Nanobody variants against a fruit fly Kunitz domain protein

Our target is a BPTI/Kunitz inhibitor domain-containing protein from the melanogaster group: MKVYILIWTILALTADINGLVCNLEPFVQGSCLELTDLYSYVEYKNDCVYWQGCLLNGNHFSKKEECEDMCKQ

Our starting binder is this nanobody: QWQLVESGGGLVQAGGSLRLSCTASGFTDDIYRMGWYRQTAGNEREWVAFINHGDRTYYADSVKGRFTISRDNAKNTVYLQMNSLKPEDTAVYYCAAIALTRRGGELYLYRYWGQGTPVTVSS

In silico complex, binder last:
Amino acid sequence: MKVYILIWTILALTADINGLVCNLEPFVQGSCLELTDLYSYVEYKNDCVYWQGCLLNGNHFSKKEECEDMCKQ
Amino acid sequence: QWQLVESGGGLVQAGGSLRLSCTASGFTDDIYRMGWYRQTAGNEREWVAFINHGDRTYYADSVKGRFTISRDNAKNTVYLQMNSLKPEDTAVYYCAAIALTRRGGELYLYRYWGQGTPVTVSS
Repeated sequence: MKVYILIWTILALTADINGLVCNLEPFVQGSCLELTDLYSYVEYKNDCVYWQGCLLNGNHFSKKEECEDMCKQ
Repeated sequence: QWQLVESGGGLVQAGGSLRLSCTASGFTDDIYRMGWYRQTAGNEREWVAFINHGDRTYYADSVKGRFTISRDNAKNTVYLQMNSLKPEDTAVYYCAAIALTRRGGELYLYRYWGQGTPVTVSS
């Protein structure tokens, strides 16, 4: 009983964490010495948008495939 | 072709208020974000306030509680209501927009700037 609930809960939390990243505000400007190529998911477009910025945690991906695999419906 | 036209700047005493406007025209792309940066002489532009798609708003810590950003979609205009102004709010205020452009099947972000409107807050 508790083992199955824990496994299901962990899988649900992992799915929630991934969905949370895709819903985070895209294009967050940071501070860095050098801008990099980034992709951010835009929900109402259901697409990953190319831009240049600082690689920060959140809705910032260094590769389009990573953004699409995680977020694109 | 595209334009961002700011207005509403000027001279005001500390504690006073100003309302900046920025009207976007000639954009064929989807505007994701509009907002304001400000710049003092010898310094980099710093962000002040943004309004994004879905009317989500964000404020720099230095202006929270004093400034309010809003949008009139019928006029394609954003407003910055600046209350309780301080001398340190003195700057040139720039309207900025981020638009999403599709080129060759890819979606790209482009940033656009207005010409700036000066605001001076005297002691």

The site has three parts. A target loop presents E25, P26, F27 and Q29, a helix presents Y44 and K45, and a strand runs from D47 to Q52. The binder's CDR1 and CDR2 meet the loop and helix, while CDR3 lies along the strand. Numbering is sequential along each chain, with no antibody scheme. Every structure and binding outcome here comes from computation rather than experiment. We compare each variant with the parent, meaning the best design so far.

1. We begin in CDR1 with D30→W, and the modelled interface deteriorates sharply. The aspartate hydrogen-bonds to target Y44, forms a salt bridge with K45 and rests against both. With a bulky, neutral tryptophan there, the binder cannot be placed reliably on the target.

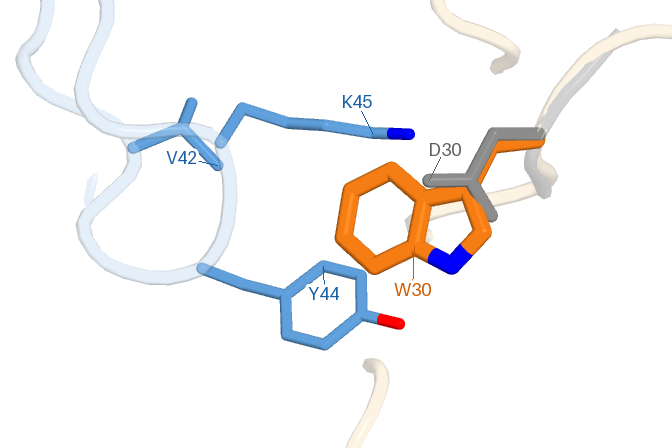
D30→W beside target V42, Y44 and K45, with the old side chain gray, the new one orange and target residues blue. Here and below, any dashes link polar atoms that lie close in one sampled model; the text counts only contacts that most of the models share.

2. L109→W, in CDR3, greatly decreases predicted affinity. Leucine lies against target F27 and W51 while its backbone hydrogen-bonds to that of Y50. The variant yields no dependable binding geometry, perhaps because tryptophan is too large for this space.

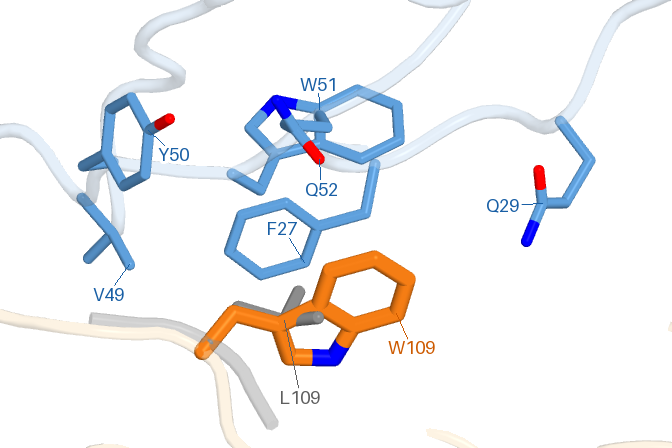
L109→W with target F27, Q29 and V49 through Q52.

3. With D30→N, the predicted effect is strongly negative. Asparagine is about the size of aspartate but cannot form the salt bridge to target K45, and no trustworthy complex emerges. This suggests that the charge itself matters.

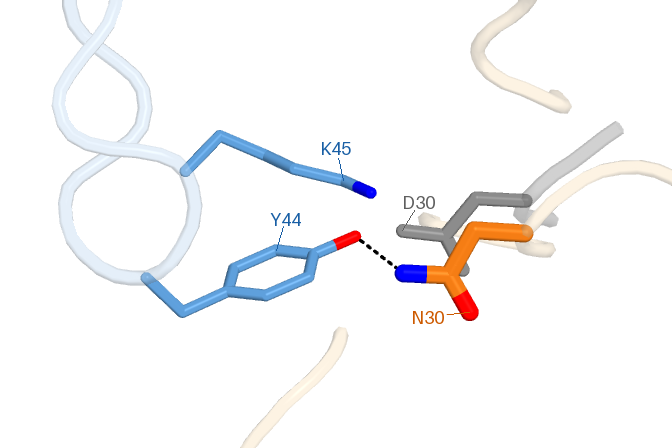
D30→N beside target Y44 and K45.

4. In CDR2, H53→M decreases predicted affinity. Both side chains touch target Y44, but binder R33 loses its hydrogen bond to the target's F27 backbone. A ring may sit better against Y44 than a flexible chain does.

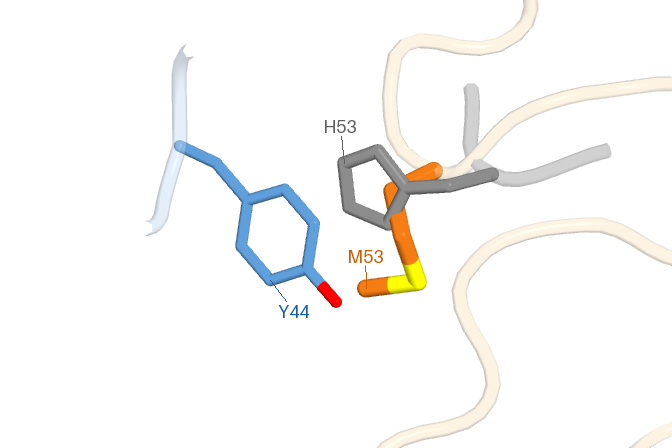
H53→M beside target Y44.

5. Next is L100→I in CDR3, and the modelled interface improves. Isoleucine keeps leucine's contacts with target V42, K45 and V49 but leaves F27. Binder R102 also loses its salt bridge to target D47, and binder L107 its contact with K45. These losses do not explain the gain. This variant becomes the parent.

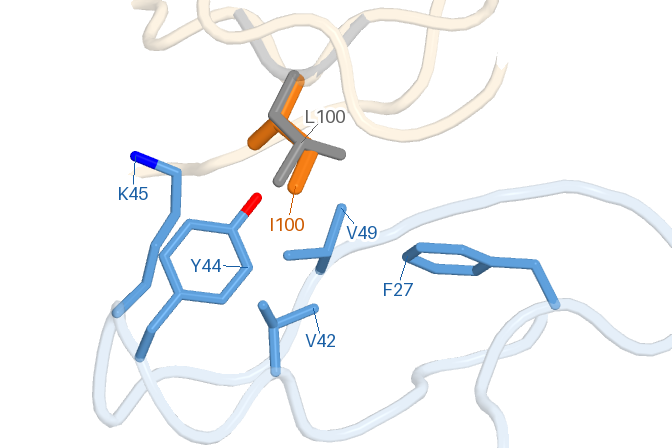
L100→I among target F27, V42, Y44, K45 and V49.

6. L109→R has a large negative predicted effect. Leucine's fit against target F27 and W51 gives way to an uncertain placement of the whole binder. A charged group is probably costly to bury among those rings.

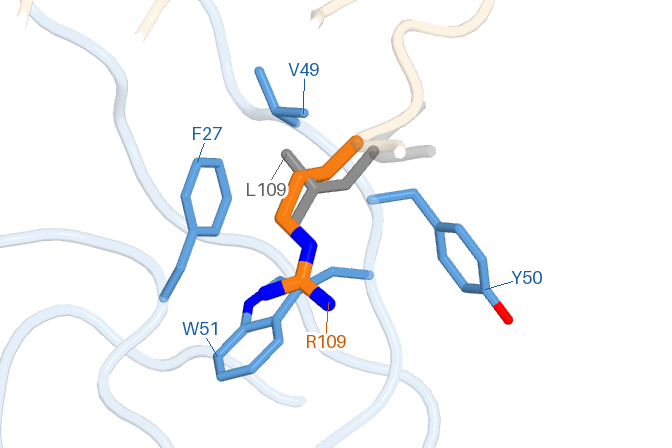
L109→R with target F27, V49, Y50 and W51.

7. With N52→R in CDR2, predicted affinity decreases. A hydrogen bond to target E25 becomes a salt bridge, but binder R56 loses its own bridge to E25, and binder R33 its bond to the target's F27 backbone. The arginines at 52 and 56 may be competing for one carboxylate.

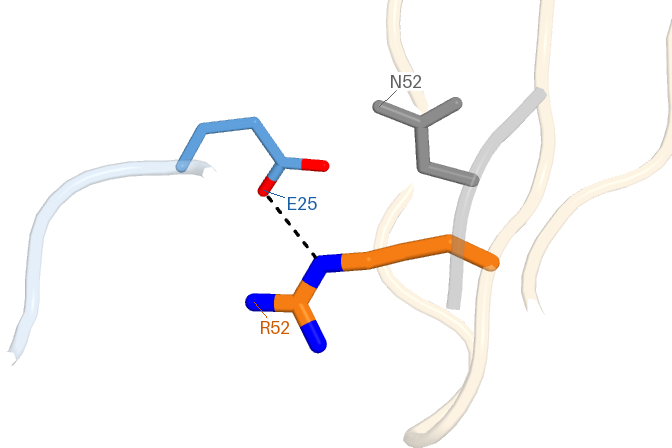
N52→R beside target E25.

8. L109→P makes the modelled interface deteriorate severely. Proline touches target F27, V49 and W51, but it has no amide hydrogen, and the backbone bond to Y50 disappears. That loss is a likely cause, although contacts with target E25 and Y44 also shift.

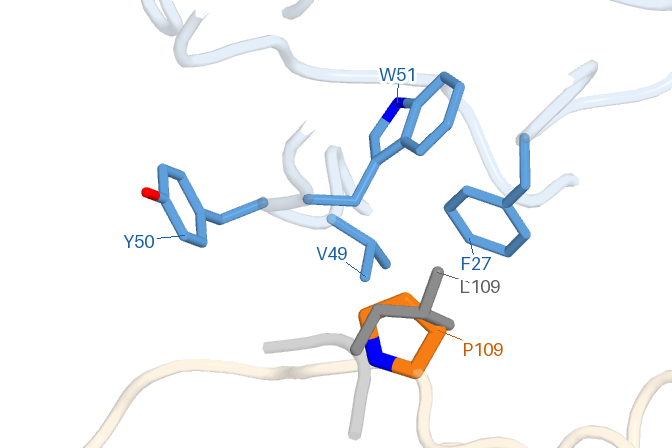
L109→P with target F27, V49, Y50 and W51.

9. For I98→F in CDR3, the predicted effect is positive. Neither residue touches the target consistently in this comparison, so direct contacts offer no explanation. The ring might help support the shape of CDR3. We carry F98 forward alongside I100.

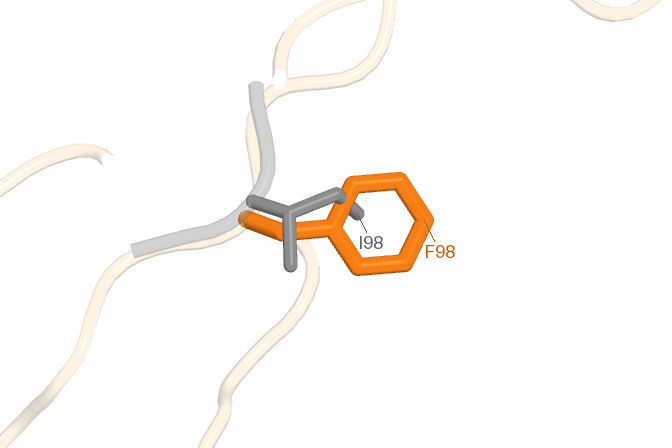
I98→F, with no target residue near enough to draw.

10. Back in CDR1, Y32→P decreases predicted affinity. Tyrosine hydrogen-bonds to target E25 and lies against P26, F27 and Y44, whereas proline reaches only F27. New hydrogen bonds from binder R33 and N52 to the target loop apparently do not make up for the missing ring.

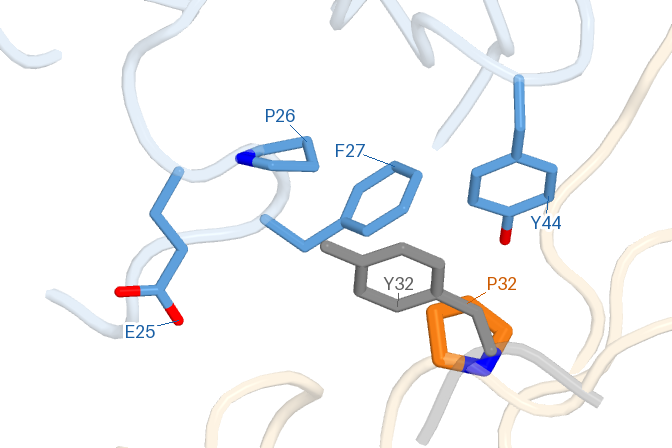
Y32→P among target E25, P26, F27 and Y44.

11. R33→W/Y58→F/G105→E/E106→D spans all three CDRs, and the modelled interface deteriorates. Binder W33 trades target F27 for E25, while F58 lacks the hydroxyl that bonded to E25. Binder D106 keeps the salt bridge to target K64 but loses the packing, and E105 only grazes that lysine. We cannot assign the decline to one mutation.

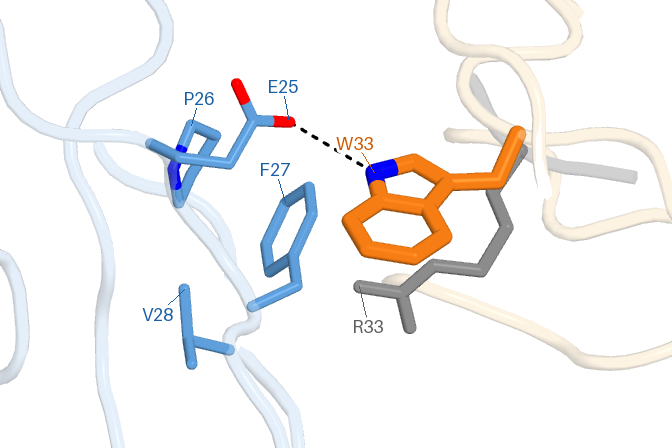
R33→W beside target E25, P26, F27 and V28.

12. With Y32→W/N52→T/R56→K/I100→L, predicted affinity decreases steeply. Binder W32 still covers the target's aromatic patch, K56 keeps the salt bridge to target E25, and L100 trades target V42 for F27. However, binder positions 32, 52 and 58 all lose their hydrogen bonds to E25, a plausible combined cost.

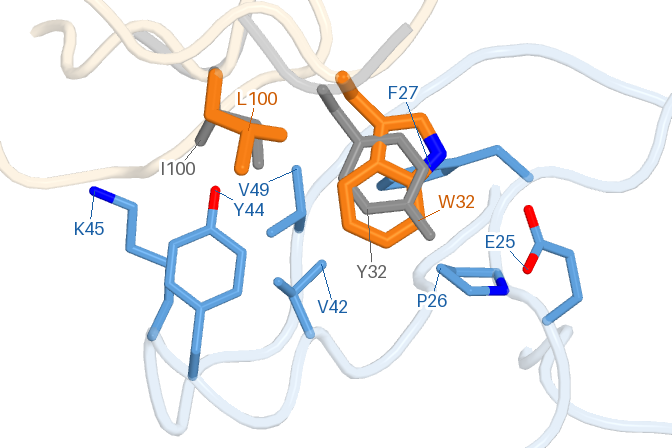
Y32→W/I100→L with target E25, P26, F27, V42, Y44, K45 and V49.

13. The predicted effect of Y58→L/I100→L/Y108→R/L109→V is strongly negative. Binder L58 no longer reaches target E25, and L100 gains target F27 but leaves V42 and V49. Binder R108 and V109 retain their predecessors' contacts, including the backbone bond to target Y50. Poorer packing may contribute, but no mutation is isolated here.

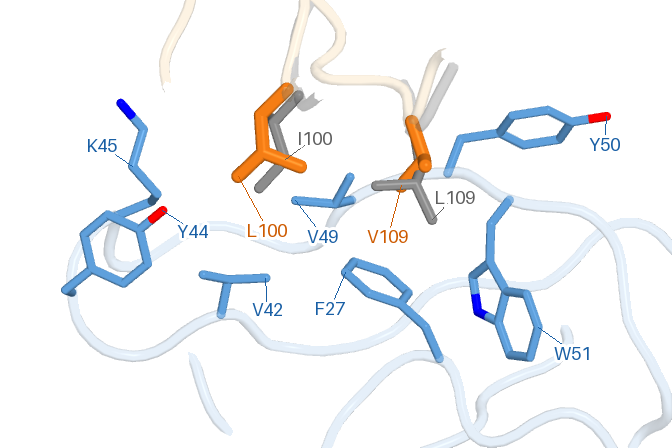
I100→L/L109→V with target F27, V42, Y44, K45 and V49 through W51.

14. D30→E/R33→G/I100→L/Y108→R increases predicted affinity. Binder E30 preserves the hydrogen bond to target Y44 and the salt bridge to K45, consistent with a need for negative charge. Binder L100 meets target F27 and V49, and R108 still lies against target Y50. Glycine gives up the contacts of binder R33 with F27, and binder R56 and Y58 lose their polar bonds to E25. Meanwhile, framework W47 gains contact with target G30 and a backbone hydrogen bond to S31. Removing the long arginine may let the framework approach, but credit belongs to the set, and all four mutations enter the parent.

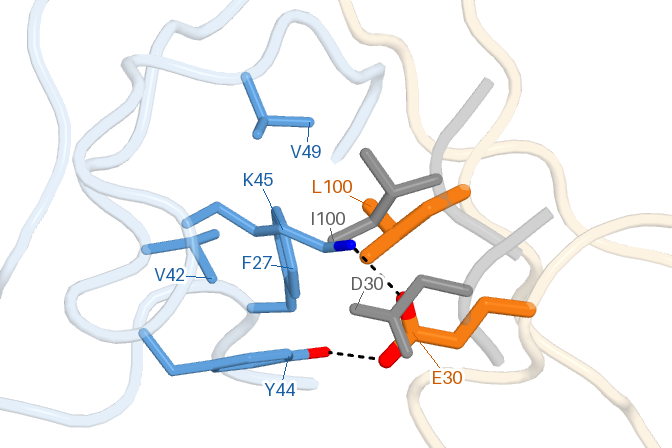
I100→L/D30→E with target F27, V42, Y44, K45 and V49.

15. H53→Y leaves predicted affinity essentially unchanged. Tyrosine rests against target Y44 as histidine does, and binder R111 gains a hydrogen bond to the target's Q52 backbone. Either ring seems acceptable, and the parent keeps H53.

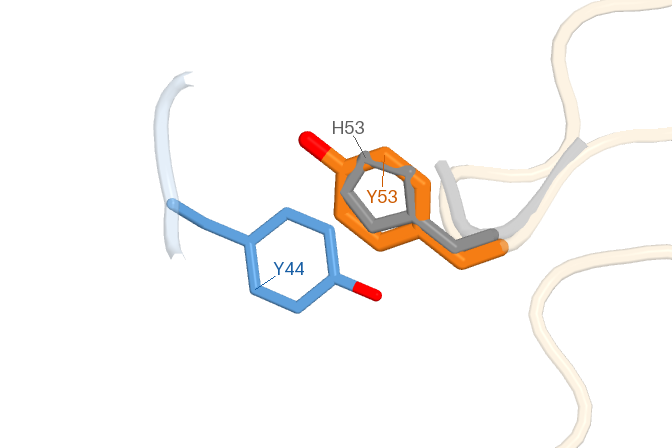
H53→Y beside target Y44.

16. L109→P returns on the current parent, and the modelled interface deteriorates sharply. This time no reliable bound arrangement emerges. The result again fits a need for leucine's backbone bond to target Y50.

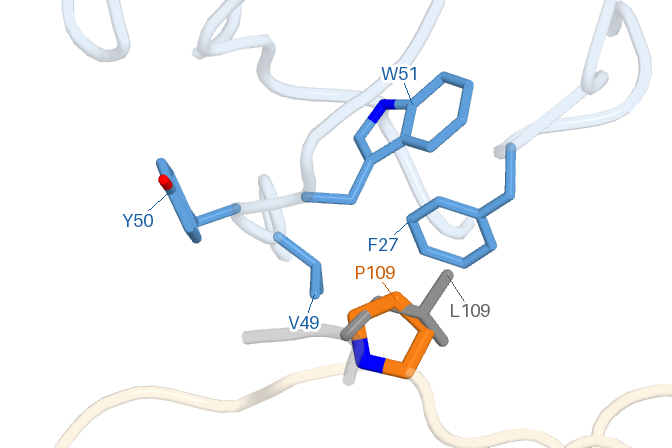
L109→P near target F27, V49, Y50 and W51.

17. Y32→Q brings a large decrease in predicted affinity. Glutamine touches target F27 and hydrogen-bonds to Y44, but gives up tyrosine's contacts with E25 and P26. Binder H53 also leaves Y44. A flexible amide seems a poor substitute for a ring spanning loop and helix.

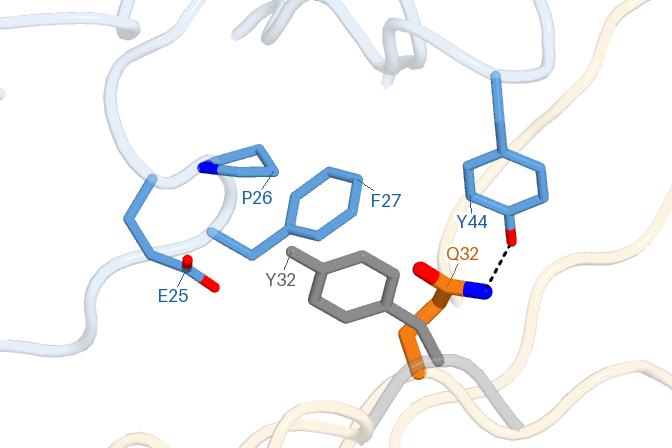
Y32→Q among target E25, P26, F27 and Y44.

18. For Y32→D/Y58→H/R108→I/L109→F, the predicted effect is strongly negative. Binder H58, I108 and F109 keep the existing contacts, but D32 replaces tyrosine's broad reach with a hydrogen bond to target Y44. Binder E30 loses its hold on Y44, and framework W47 its bond to target S31. Salt bridges to target E25 and K64 return without rescuing the variant. Position 32 is a reasonable suspect, though the mutations are not separated.

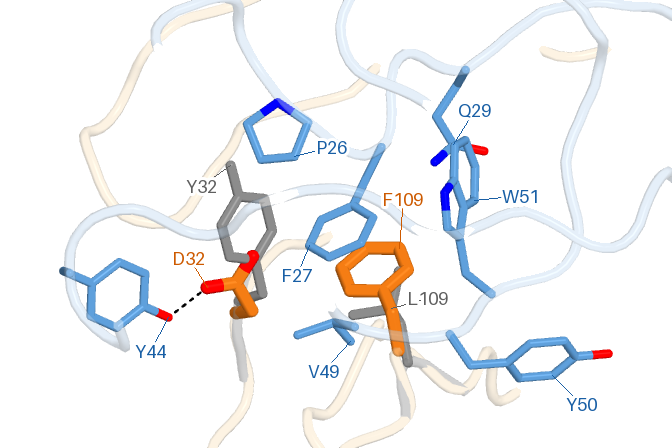
L109→F/Y32→D with target P26, F27, Q29, Y44 and V49 through W51.

The best design overall is variant 14. It differs from the start by D30→E/R33→G/I98→F/Y108→R, with position 100 back at leucine. Its modelled interface is much improved over the start and is predicted with confidence.

Its sequence is: QWQLVESGGGLVQAGGSLRLSCTASGFTDEIYGMGWYRQTAGNEREWVAFINHGDRTYYADSVKGRFTISRDNAKNTVYLQMNSLKPEDTAVYYCAAFALTRRGGELRLYRYWGQGTPVTVSS

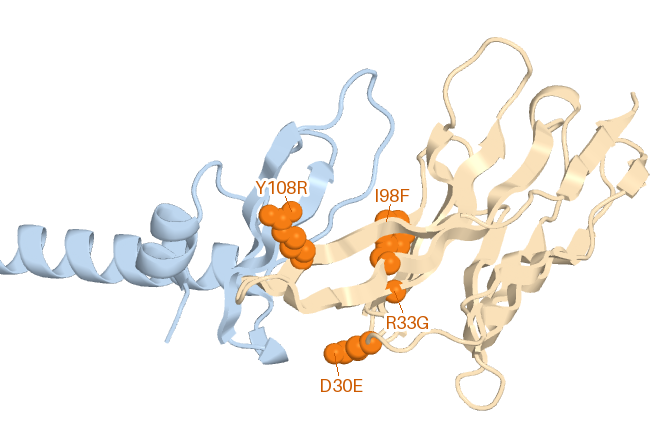
The final complex, with the target pale blue, the binder pale orange and side chains that differ from the start as orange spheres.

So what does this target want from a binder? The predictions favor an acidic residue at binder position 30, facing target Y44 and K45, and a tyrosine at 32 that bonds to E25 while covering P26, F27 and Y44. Along the target strand, they favor backbone pairing of binder L107 and L109 with Y50, with the L109 side chain against F27 and W51.

Around these anchors, the better models have leucine or isoleucine at binder position 100 near target V49, a ring at 53 against target Y44, and phenylalanine at 98. In the final complex, F98 joins binder Y37, W47 and F50 around target Q29. Binder G33 and R108 are supported only as part of a combination.

The predictions argue against removing the charge at 30, replacing the tyrosine at 32, or putting tryptophan, arginine or proline at 109. They also disfavor arginine at 52, where a new salt bridge comes at the expense of existing bonds.